Biochemist: The target is the crossover junction endodeoxyribonuclease RuvC from Chlorobium phaeovibrioides.

Target sequence: MVVLGIDPGSLATGYGVVSGDGRESFRALSCGLIRLHPRKSHAVRVGEIYRELSELIGELKPDRVAIETAFVGKNVQSALKLGQVRGAIMALSFNSGVPIFEYAPREVKSAVTGRGGAAKEQVAFMVASMLSLSSVPKPFDVTDALGVALCDLLRCGGGQKERQTDMKGSGGGLCGWGDFVRASPDRVL

Starting binder: SKKAFAIEIYADALGRIGRDFRRDVEEVRADRRSPDSHAPESDDQDFLQFSAKRAISQVRLFTRILLEFLNQ

Backbone model:
Amino acid sequence: MVVLGIDPGSLATGYGVVSGDGRESFRALSCGLIRLHPRKSHAVRVGEIYRELSELIGELKPDRVAIETAFVGKNVQSALKLGQVRGAIMALSFNSGVPIFEYAPREVKSAVTGRGGAAKEQVAFMVASMLSLSSVPKPFDVTDALGVALCDLLRCGGGQKERQTDMKGSGGGLCGWGDFVRASPDRVL
Amino acid sequence: SKKAFAIEIYADALGRIGRDFRRDVEEVRADRRSPDSHAPESDDQDFLQFSAKRAISQVRLFTRILLEFLNQ
């Protein structure tokens, strides 16, 4: 199973593509940073993110997209701009026929380190270890994106059939009892 | 030290895995007490088997990472 993890941000968007089988073996297929050009309008920057992620999806053909949940900050303008980036990514996932799943920051940290309040350095260390990387990727935006992909694989990989394009508004785990009952009409594991 | 860091993460991960499994068991039990429960009883076994396999796989993963770090 191949997952595209995305860490959307106001200055840069991190991405990581991870393959995994049986929830015990993971490989990074690609990772990197989409830098938002400071002199270009927000609309152009959103389009750039869409284009680059579209090329990545066409090349690597992920089975799933995993994105970190946005929190509404105190700055309304920043929240709106981040929402537009996230909206573009959701539209891209829909147009590509790839289901998208959201994870809170605490869920990603808990899945990767065992502690929802883990420091970014701890997350980065565990991401590199799980993927058997020779060095920790930089910046944290990249390891955060890889971490989102790993979170999705650890929670939902290799075990259950998932409904395409379902967006769940729940703050809980995506592969809990309620999700299990709804996600597989034939209920075969 | 780096060894203390790895041991602390391992302990935290095992604790989280255990709590996740107990939560899954409790969610099934709570649903069975609900008047709205309609899932067949075979779904209980299937979900809890899935949850147990997930827990075991994650224990193996974190154990591998700890052992690799300690062998450096």

Structural biologist: Every structure and binding effect here is a prediction, not a measurement.

Biochemist: What does p.Phe50Ile do in the binder's second helix?

Structural biologist: The modelled interaction gets weaker. Phe50 lies against target Arg23, Gln160 and Cys175, whereas isoleucine meets target Phe180 instead. The shorter, branched side chain probably cannot span the same surface, so the starting design remains the running best.

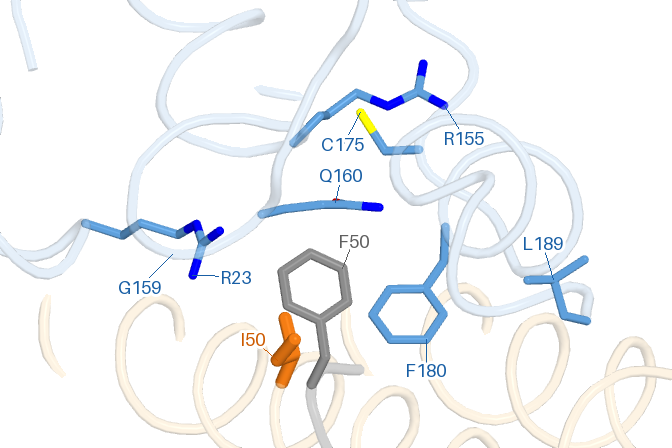
The p.Phe50Ile swap, with the old side chain gray, the new one orange, and target residues including Arg23, Cys175 and Phe180 blue. Only one of the repeated predictions is pictured each time, with dashes for its possible hydrogen bonds; some don't hold up in repeat predictions, and the text doesn't count them.

Biochemist: And leucine there, p.Phe50Leu?

Structural biologist: That is expected to hurt badly. Leucine only grazes target Arg23, the binder shifts, and its Val28 and Asp31 lose target Trp177. The size of the penalty may reflect that wider rearrangement.

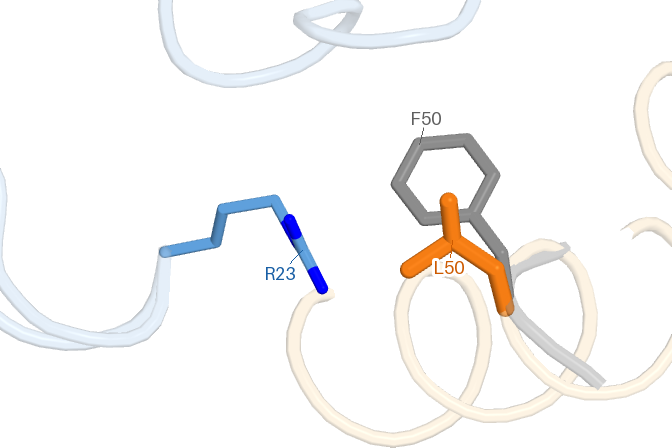
The p.Phe50Leu swap beside target Arg23, with the old binder laid onto the new pose.

Biochemist: What about p.Phe50Arg/p.Leu61Thr, both in the second helix?

Structural biologist: Predicted binding is far weaker. Arg50 forms a salt bridge with target Glu162, while Thr61 trades leucine's hydrophobic contact with target Phe26 and Met130 for a hydrogen bond to the target's Arg23 backbone. The binder moves and loses contacts with target Trp177. Neither swap can be blamed alone.

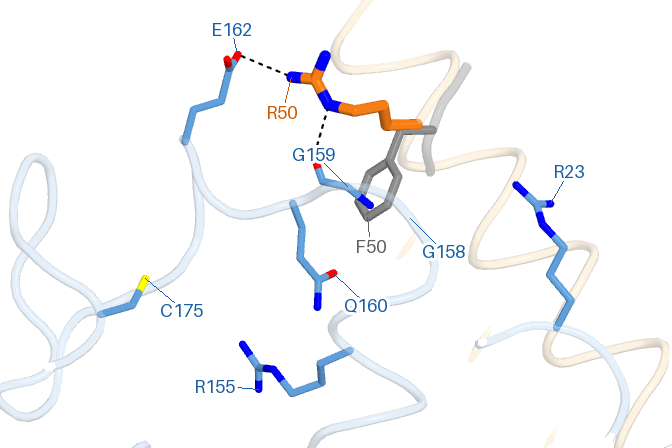
The p.Phe50Arg swap with target residues including Gly158, Gly159 and Glu162.

Biochemist: How does p.Arg16Ala fare in the first helix?

Structural biologist: It greatly weakens the modelled interaction. Arg16 hydrogen-bonds to the backbone of target Ser110 and Ala111. Alanine's methyl group cannot, and keeps only the contact with target Gly114. The binder also shifts, suggesting that arginine helps hold this version in place.

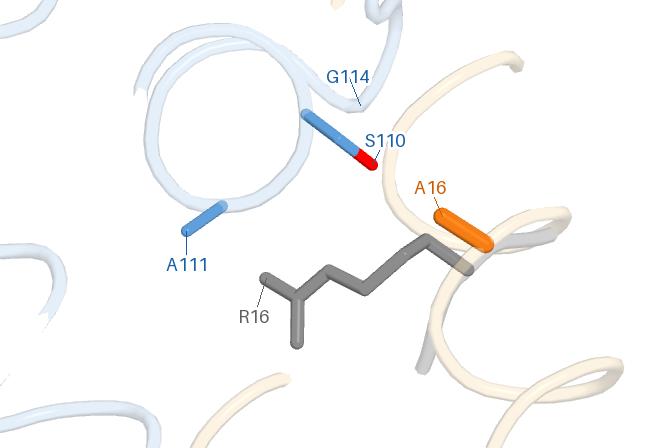
The p.Arg16Ala swap beside target Ser110, Ala111 and Gly114.

Biochemist: What happens with p.Asp46Glu in the second helix?

Structural biologist: The modelled interaction gets stronger, and this mutant becomes the running best. Glutamate keeps aspartate's contact with target Phe180 and adds packing and a salt bridge with target Arg163. Its extra methylene plausibly gives the same charge more reach.

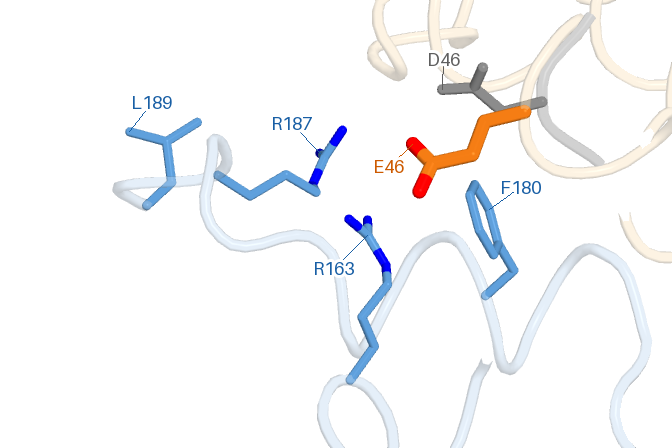
The p.Asp46Glu swap with target residues including Arg163 and Phe180.

Biochemist: On that background, what about p.Phe5Met/p.Phe69Val, near the binder's two ends?

Structural biologist: The pair is expected to help, and both join Glu46 in the running best. Met5 rests on target Gln122 and Phe125, as phenylalanine did, while Val69 largely gives up the old ring's contact with Phe125. Binder Glu46 also loses its salt bridge. These contacts don't explain the gain, and neither swap can take sole credit.

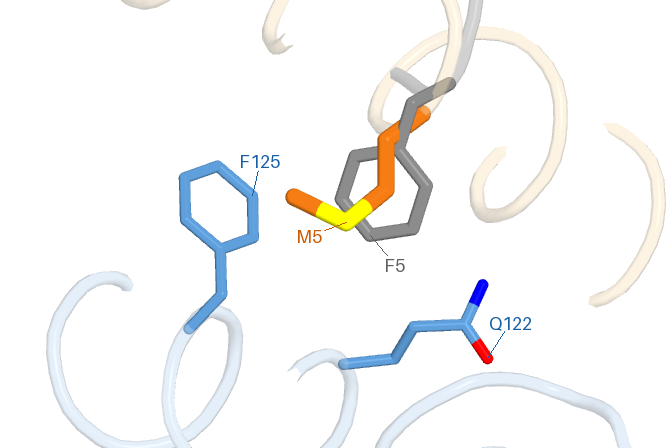
The p.Phe5Met swap beside target Gln122 and Phe125.

Biochemist: Back in the first helix, what does p.Arg16Gln do?

Structural biologist: Predicted binding is about the same, so Arg16 stays. Glutamine replaces arginine's backbone hydrogen bonds with a bond to target Ser110 and still touches target Gly114. A positive charge appears unnecessary here in this background.

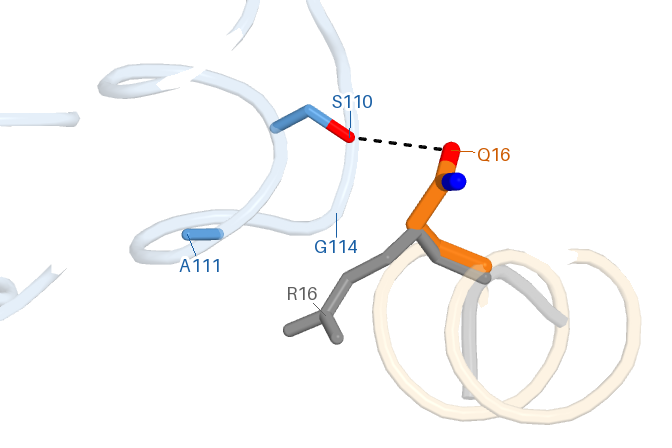
The p.Arg16Gln swap beside target Ser110, Ala111 and Gly114.

Biochemist: And p.Ala13Ser, one helical turn away?

Structural biologist: It is expected to hurt. Alanine only brushes target Thr113 and Gly114, while serine hydrogen-bonds to the Thr113 backbone. However, the binder shifts and its Val28 leaves target Trp177. The new bond may come at the expense of a better overall fit.

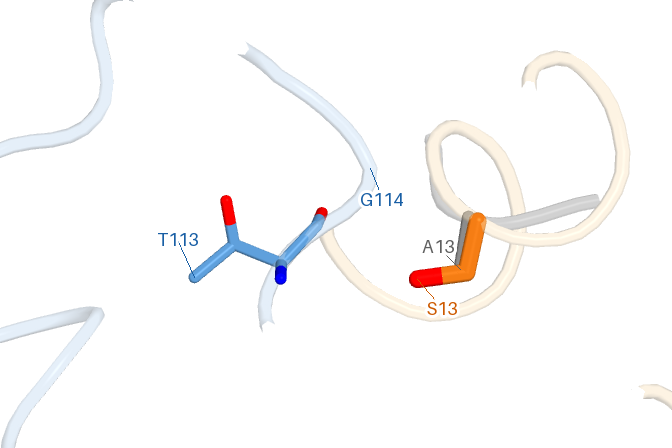
The p.Ala13Ser swap beside target Thr113 and Gly114.

Biochemist: What about p.His38Met, in the loop between the binder's helices?

Structural biologist: The modelled interaction hardly changes. Histidine skims target Val188, whereas methionine settles against target Leu189. That contact at the very end of the target chain seems to add little, and the swap is not kept.

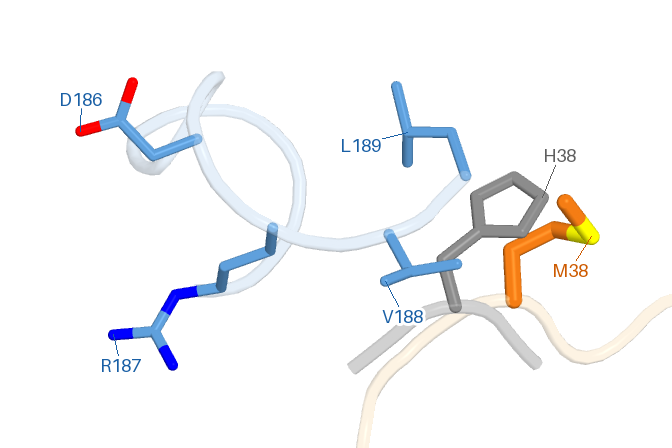
The p.His38Met swap with target residues including Val188 and Leu189.

Biochemist: How does p.Asp44Ala/p.Arg60Asn fare in the second helix?

Structural biologist: It is predicted to match the running best, which stays. Binder position 44 has only glancing contact with target Trp177 either way. Asn60 replaces arginine's salt bridge to target Glu24 with a hydrogen bond, so a neutral polar partner may suffice.

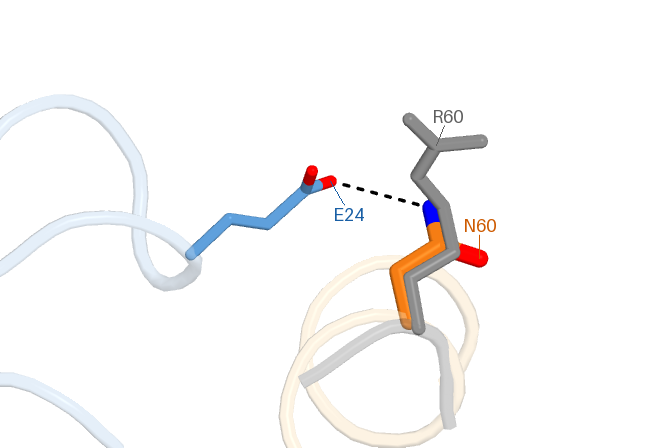
The p.Arg60Asn swap beside target Glu24.

Biochemist: And p.Asp44Arg/p.Phe62Tyr, in the same helix?

Structural biologist: No real change in binding is expected, and neither is carried forward. Arg44 reaches target Trp177. Tyr62 retains the ring's packing against target Val112, Met126 and Met130, adding hydrogen bonds to the target backbone at Ala111 and Val112. Meanwhile binder Asp43 loses target Trp177 and Phe180, so gains and losses may cancel.

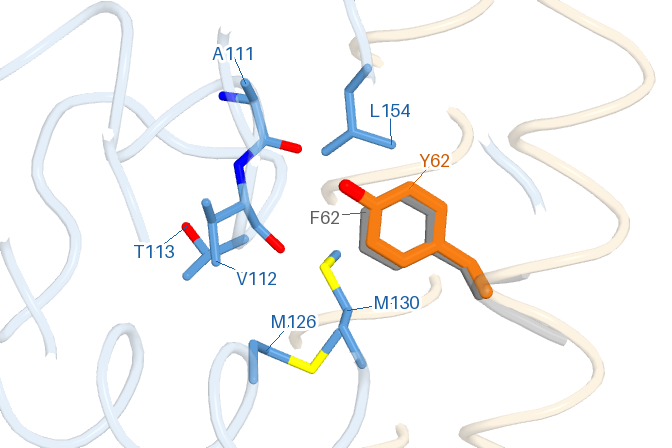
The p.Phe62Tyr swap with target residues including Ala111, Val112, Met126 and Met130.

Biochemist: What does p.Phe62Ile do on its own?

Structural biologist: It weakens the modelled interaction. Phenylalanine covers the hydrophobic patch of target Val112, Met126 and Met130, but isoleucine scarcely reaches Met126. Together with the tyrosine mutant, this suggests that the patch needs the size and reach of a ring as well as a nonpolar surface.

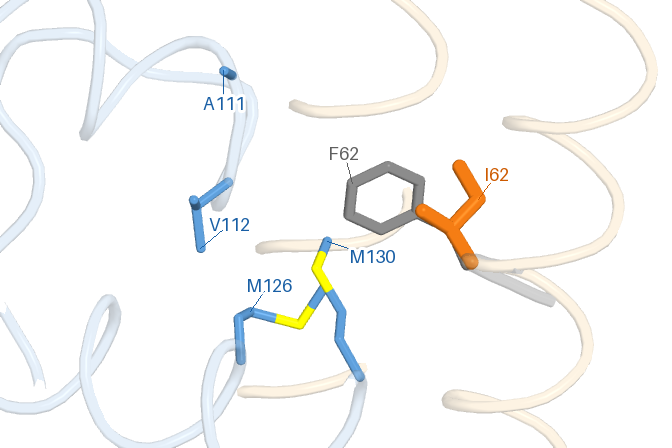
The p.Phe62Ile swap beside target Ala111, Val112, Met126 and Met130.

Biochemist: How does p.Phe50Leu behave with Met5, Glu46 and Val69 in the binder?

Structural biologist: This time predicted binding holds roughly steady, though Phe50 stays. In this background the ring's only steady partner is target Arg23, and leucine finds target Phe180 instead. There may be less to lose than in the starting design, where the same swap is very costly. A swap's effect can depend on the rest of the binder.

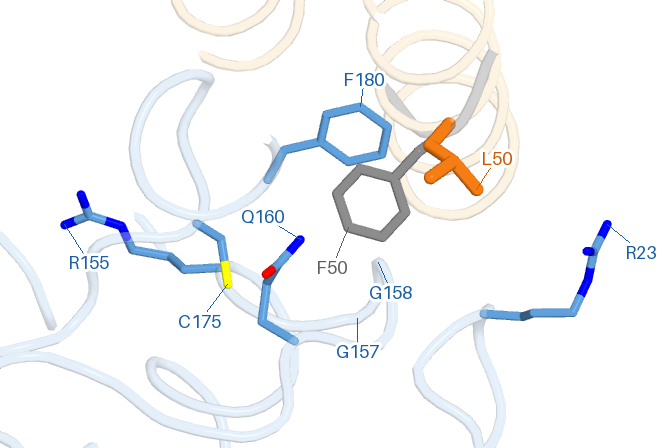
The p.Phe50Leu swap with target residues including Arg23, Cys175 and Phe180.

Biochemist: What about p.Arg16Val/p.Asp44Val, one in each helix?

Structural biologist: The pair is computed to be about neutral and is set aside. Val16 touches target Gly114 but lacks arginine's bonds to the target backbone, while Val44 gains packing against target Trp177. One might offset the other, or those bonds might matter less in this background.

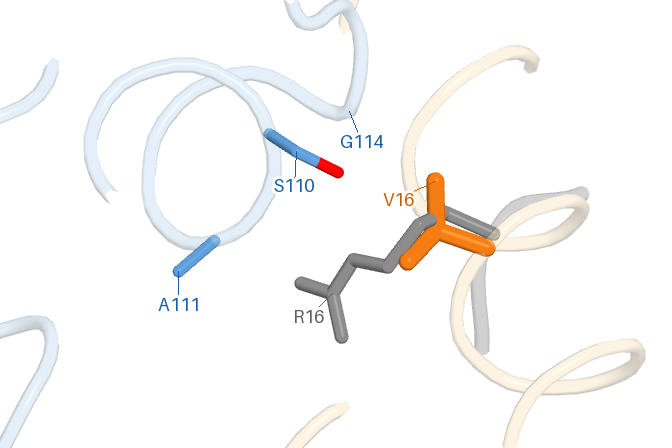
The p.Arg16Val swap beside target Ser110, Ala111 and Gly114.

Biochemist: And p.Phe50Tyr?

Structural biologist: The modelled interaction stays level, so phenylalanine remains. Tyrosine keeps the contact with target Arg23, adds target Lys161 and Leu174, and hydrogen-bonds to that arginine and the Leu174 backbone. Those bonds may only repay the cost of taking the hydroxyl out of water.

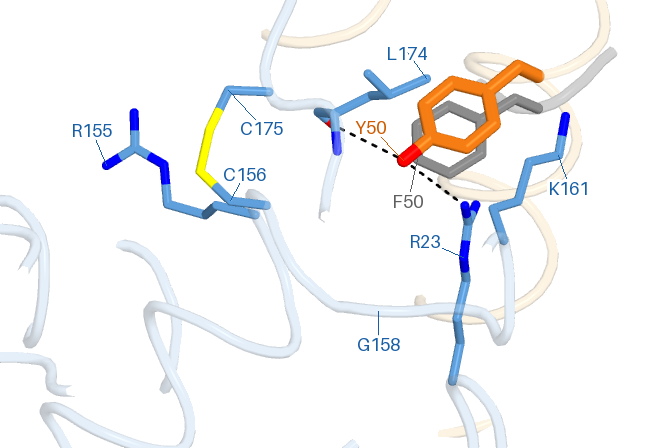
The p.Phe50Tyr swap with target residues including Arg23, Lys161 and Leu174.

Biochemist: What does p.Asp43Leu do, early in the second helix?

Structural biologist: It is expected to help slightly, and it enters the running best. Aspartate already sits against target Trp177 and Phe180. Leucine keeps both and adds target Val181, while binder Phe50 also gains Phe180. A nonpolar side chain probably suits this hydrophobic helix face better than a carboxylate.

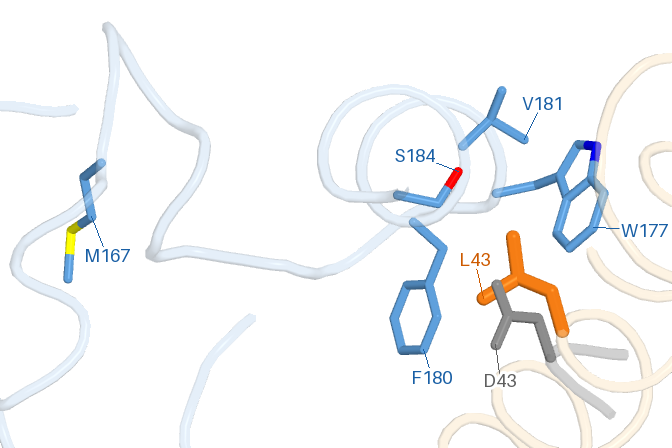
The p.Asp43Leu swap with target residues including Trp177, Phe180 and Val181.

Biochemist: How about p.Met5Asp in the first helix?

Structural biologist: Predicted binding barely moves, and Met5 stays. Aspartate loses methionine's contacts with target Gln122 and Phe125 and finds no lasting partner. Either that packing contributes little, or new contacts, such as binder His38 with target Leu189, compensate.

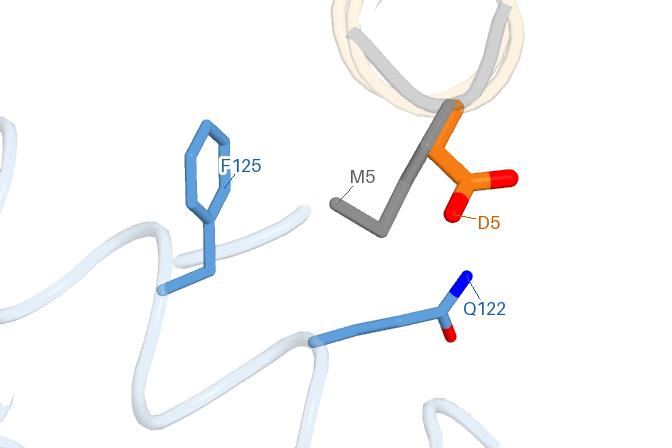
The p.Met5Asp swap beside target Gln122 and Phe125.

Biochemist: And p.Pro40Asp/p.Arg64Asn, in the loop and second helix?

Structural biologist: They are expected neither to help nor to hurt, and are not kept. Proline has no stable partner, whereas Asp40 forms a salt bridge with target Arg187 and touches target Leu189. Asn64 hydrogen-bonds to target Glu24, whose backbone the arginine bonded. Binder Leu43 loses target Phe180, which may offset the additions.

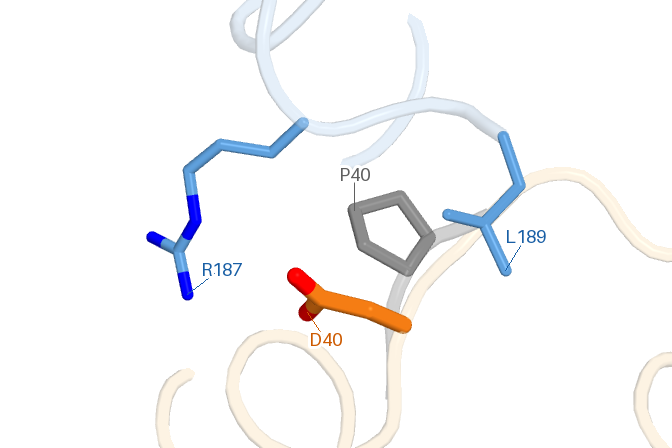
The p.Pro40Asp swap beside target Arg187 and Leu189.

Biochemist: What happens with p.Glu46Met/p.Arg60His in the second helix?

Structural biologist: The modelled interaction is essentially unchanged, so the running best stands. Met46 trades glutamate's contact with target Phe180 for target Thr165 and Met167. His60 stays against target Glu24 and adds a hydrogen bond. In this combination, binder position 46 apparently needs no negative charge.

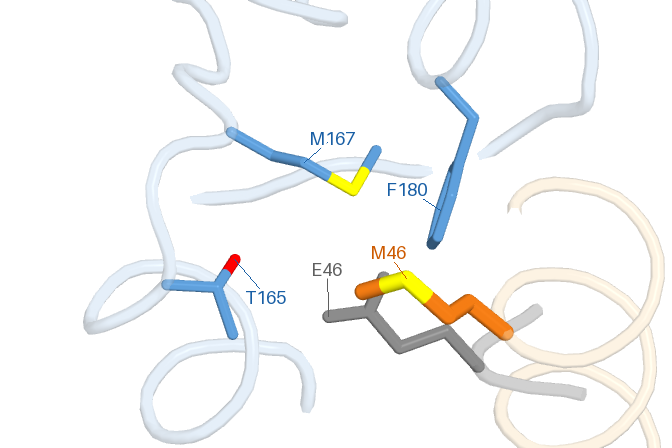
The p.Glu46Met swap beside target Thr165, Met167 and Phe180.

Biochemist: Which design is best overall?

Structural biologist: The one carrying p.Phe5Met/p.Asp43Leu/p.Asp46Glu/p.Phe69Val. Its modelled interaction is far stronger than the starting design's, and its interface is predicted with confidence.

Final binder: SKKAMAIEIYADALGRIGRDFRRDVEEVRADRRSPDSHAPESLDQEFLQFSAKRAISQVRLFTRILLEVLNQ

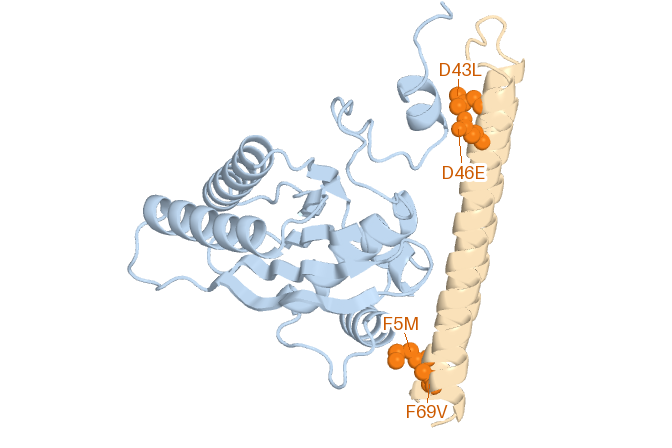
The whole final complex, with the target pale blue, the binder pale orange, and side chains that differ from the start as orange spheres.

Biochemist: So what does this target want from a binder?

Structural biologist: The predictions favor covering two hydrophobic surfaces. On one, binder Ile9, Leu61, Phe62 and Ile65 gather around target Met126 and Met130, with an aromatic ring preferred at 62. On the other, binder Val28, Ala39, Leu43 and Phe47 surround target Trp177, which also hydrogen-bonds to binder Asp31. Leucine has a slight edge over aspartate at 43, and a ring is the safest choice at binder position 50. Several of these residues are never varied, so their roles are inferred from contacts alone.

Polar contacts flank this packing. Binder Asp12 pairs with target Arg115, and binder Arg16, Arg54 and Gln58 bond to the target backbone. Glutamine can stand in at binder position 16, and glutamate is favored over the shorter aspartate at 46. Binder Met5 and Val69 are favored as a pair, although position 5 also tolerates aspartate.

The predictions argue against serine at binder position 13, isoleucine at 62 and, at least in the starting background, alanine at 16 and isoleucine or leucine at 50. Extra hydrogen bonds or salt bridges often bring no computed gain, and every mutant that shifts the binder and pulls its Val28 off target Trp177 is predicted to bind more weakly.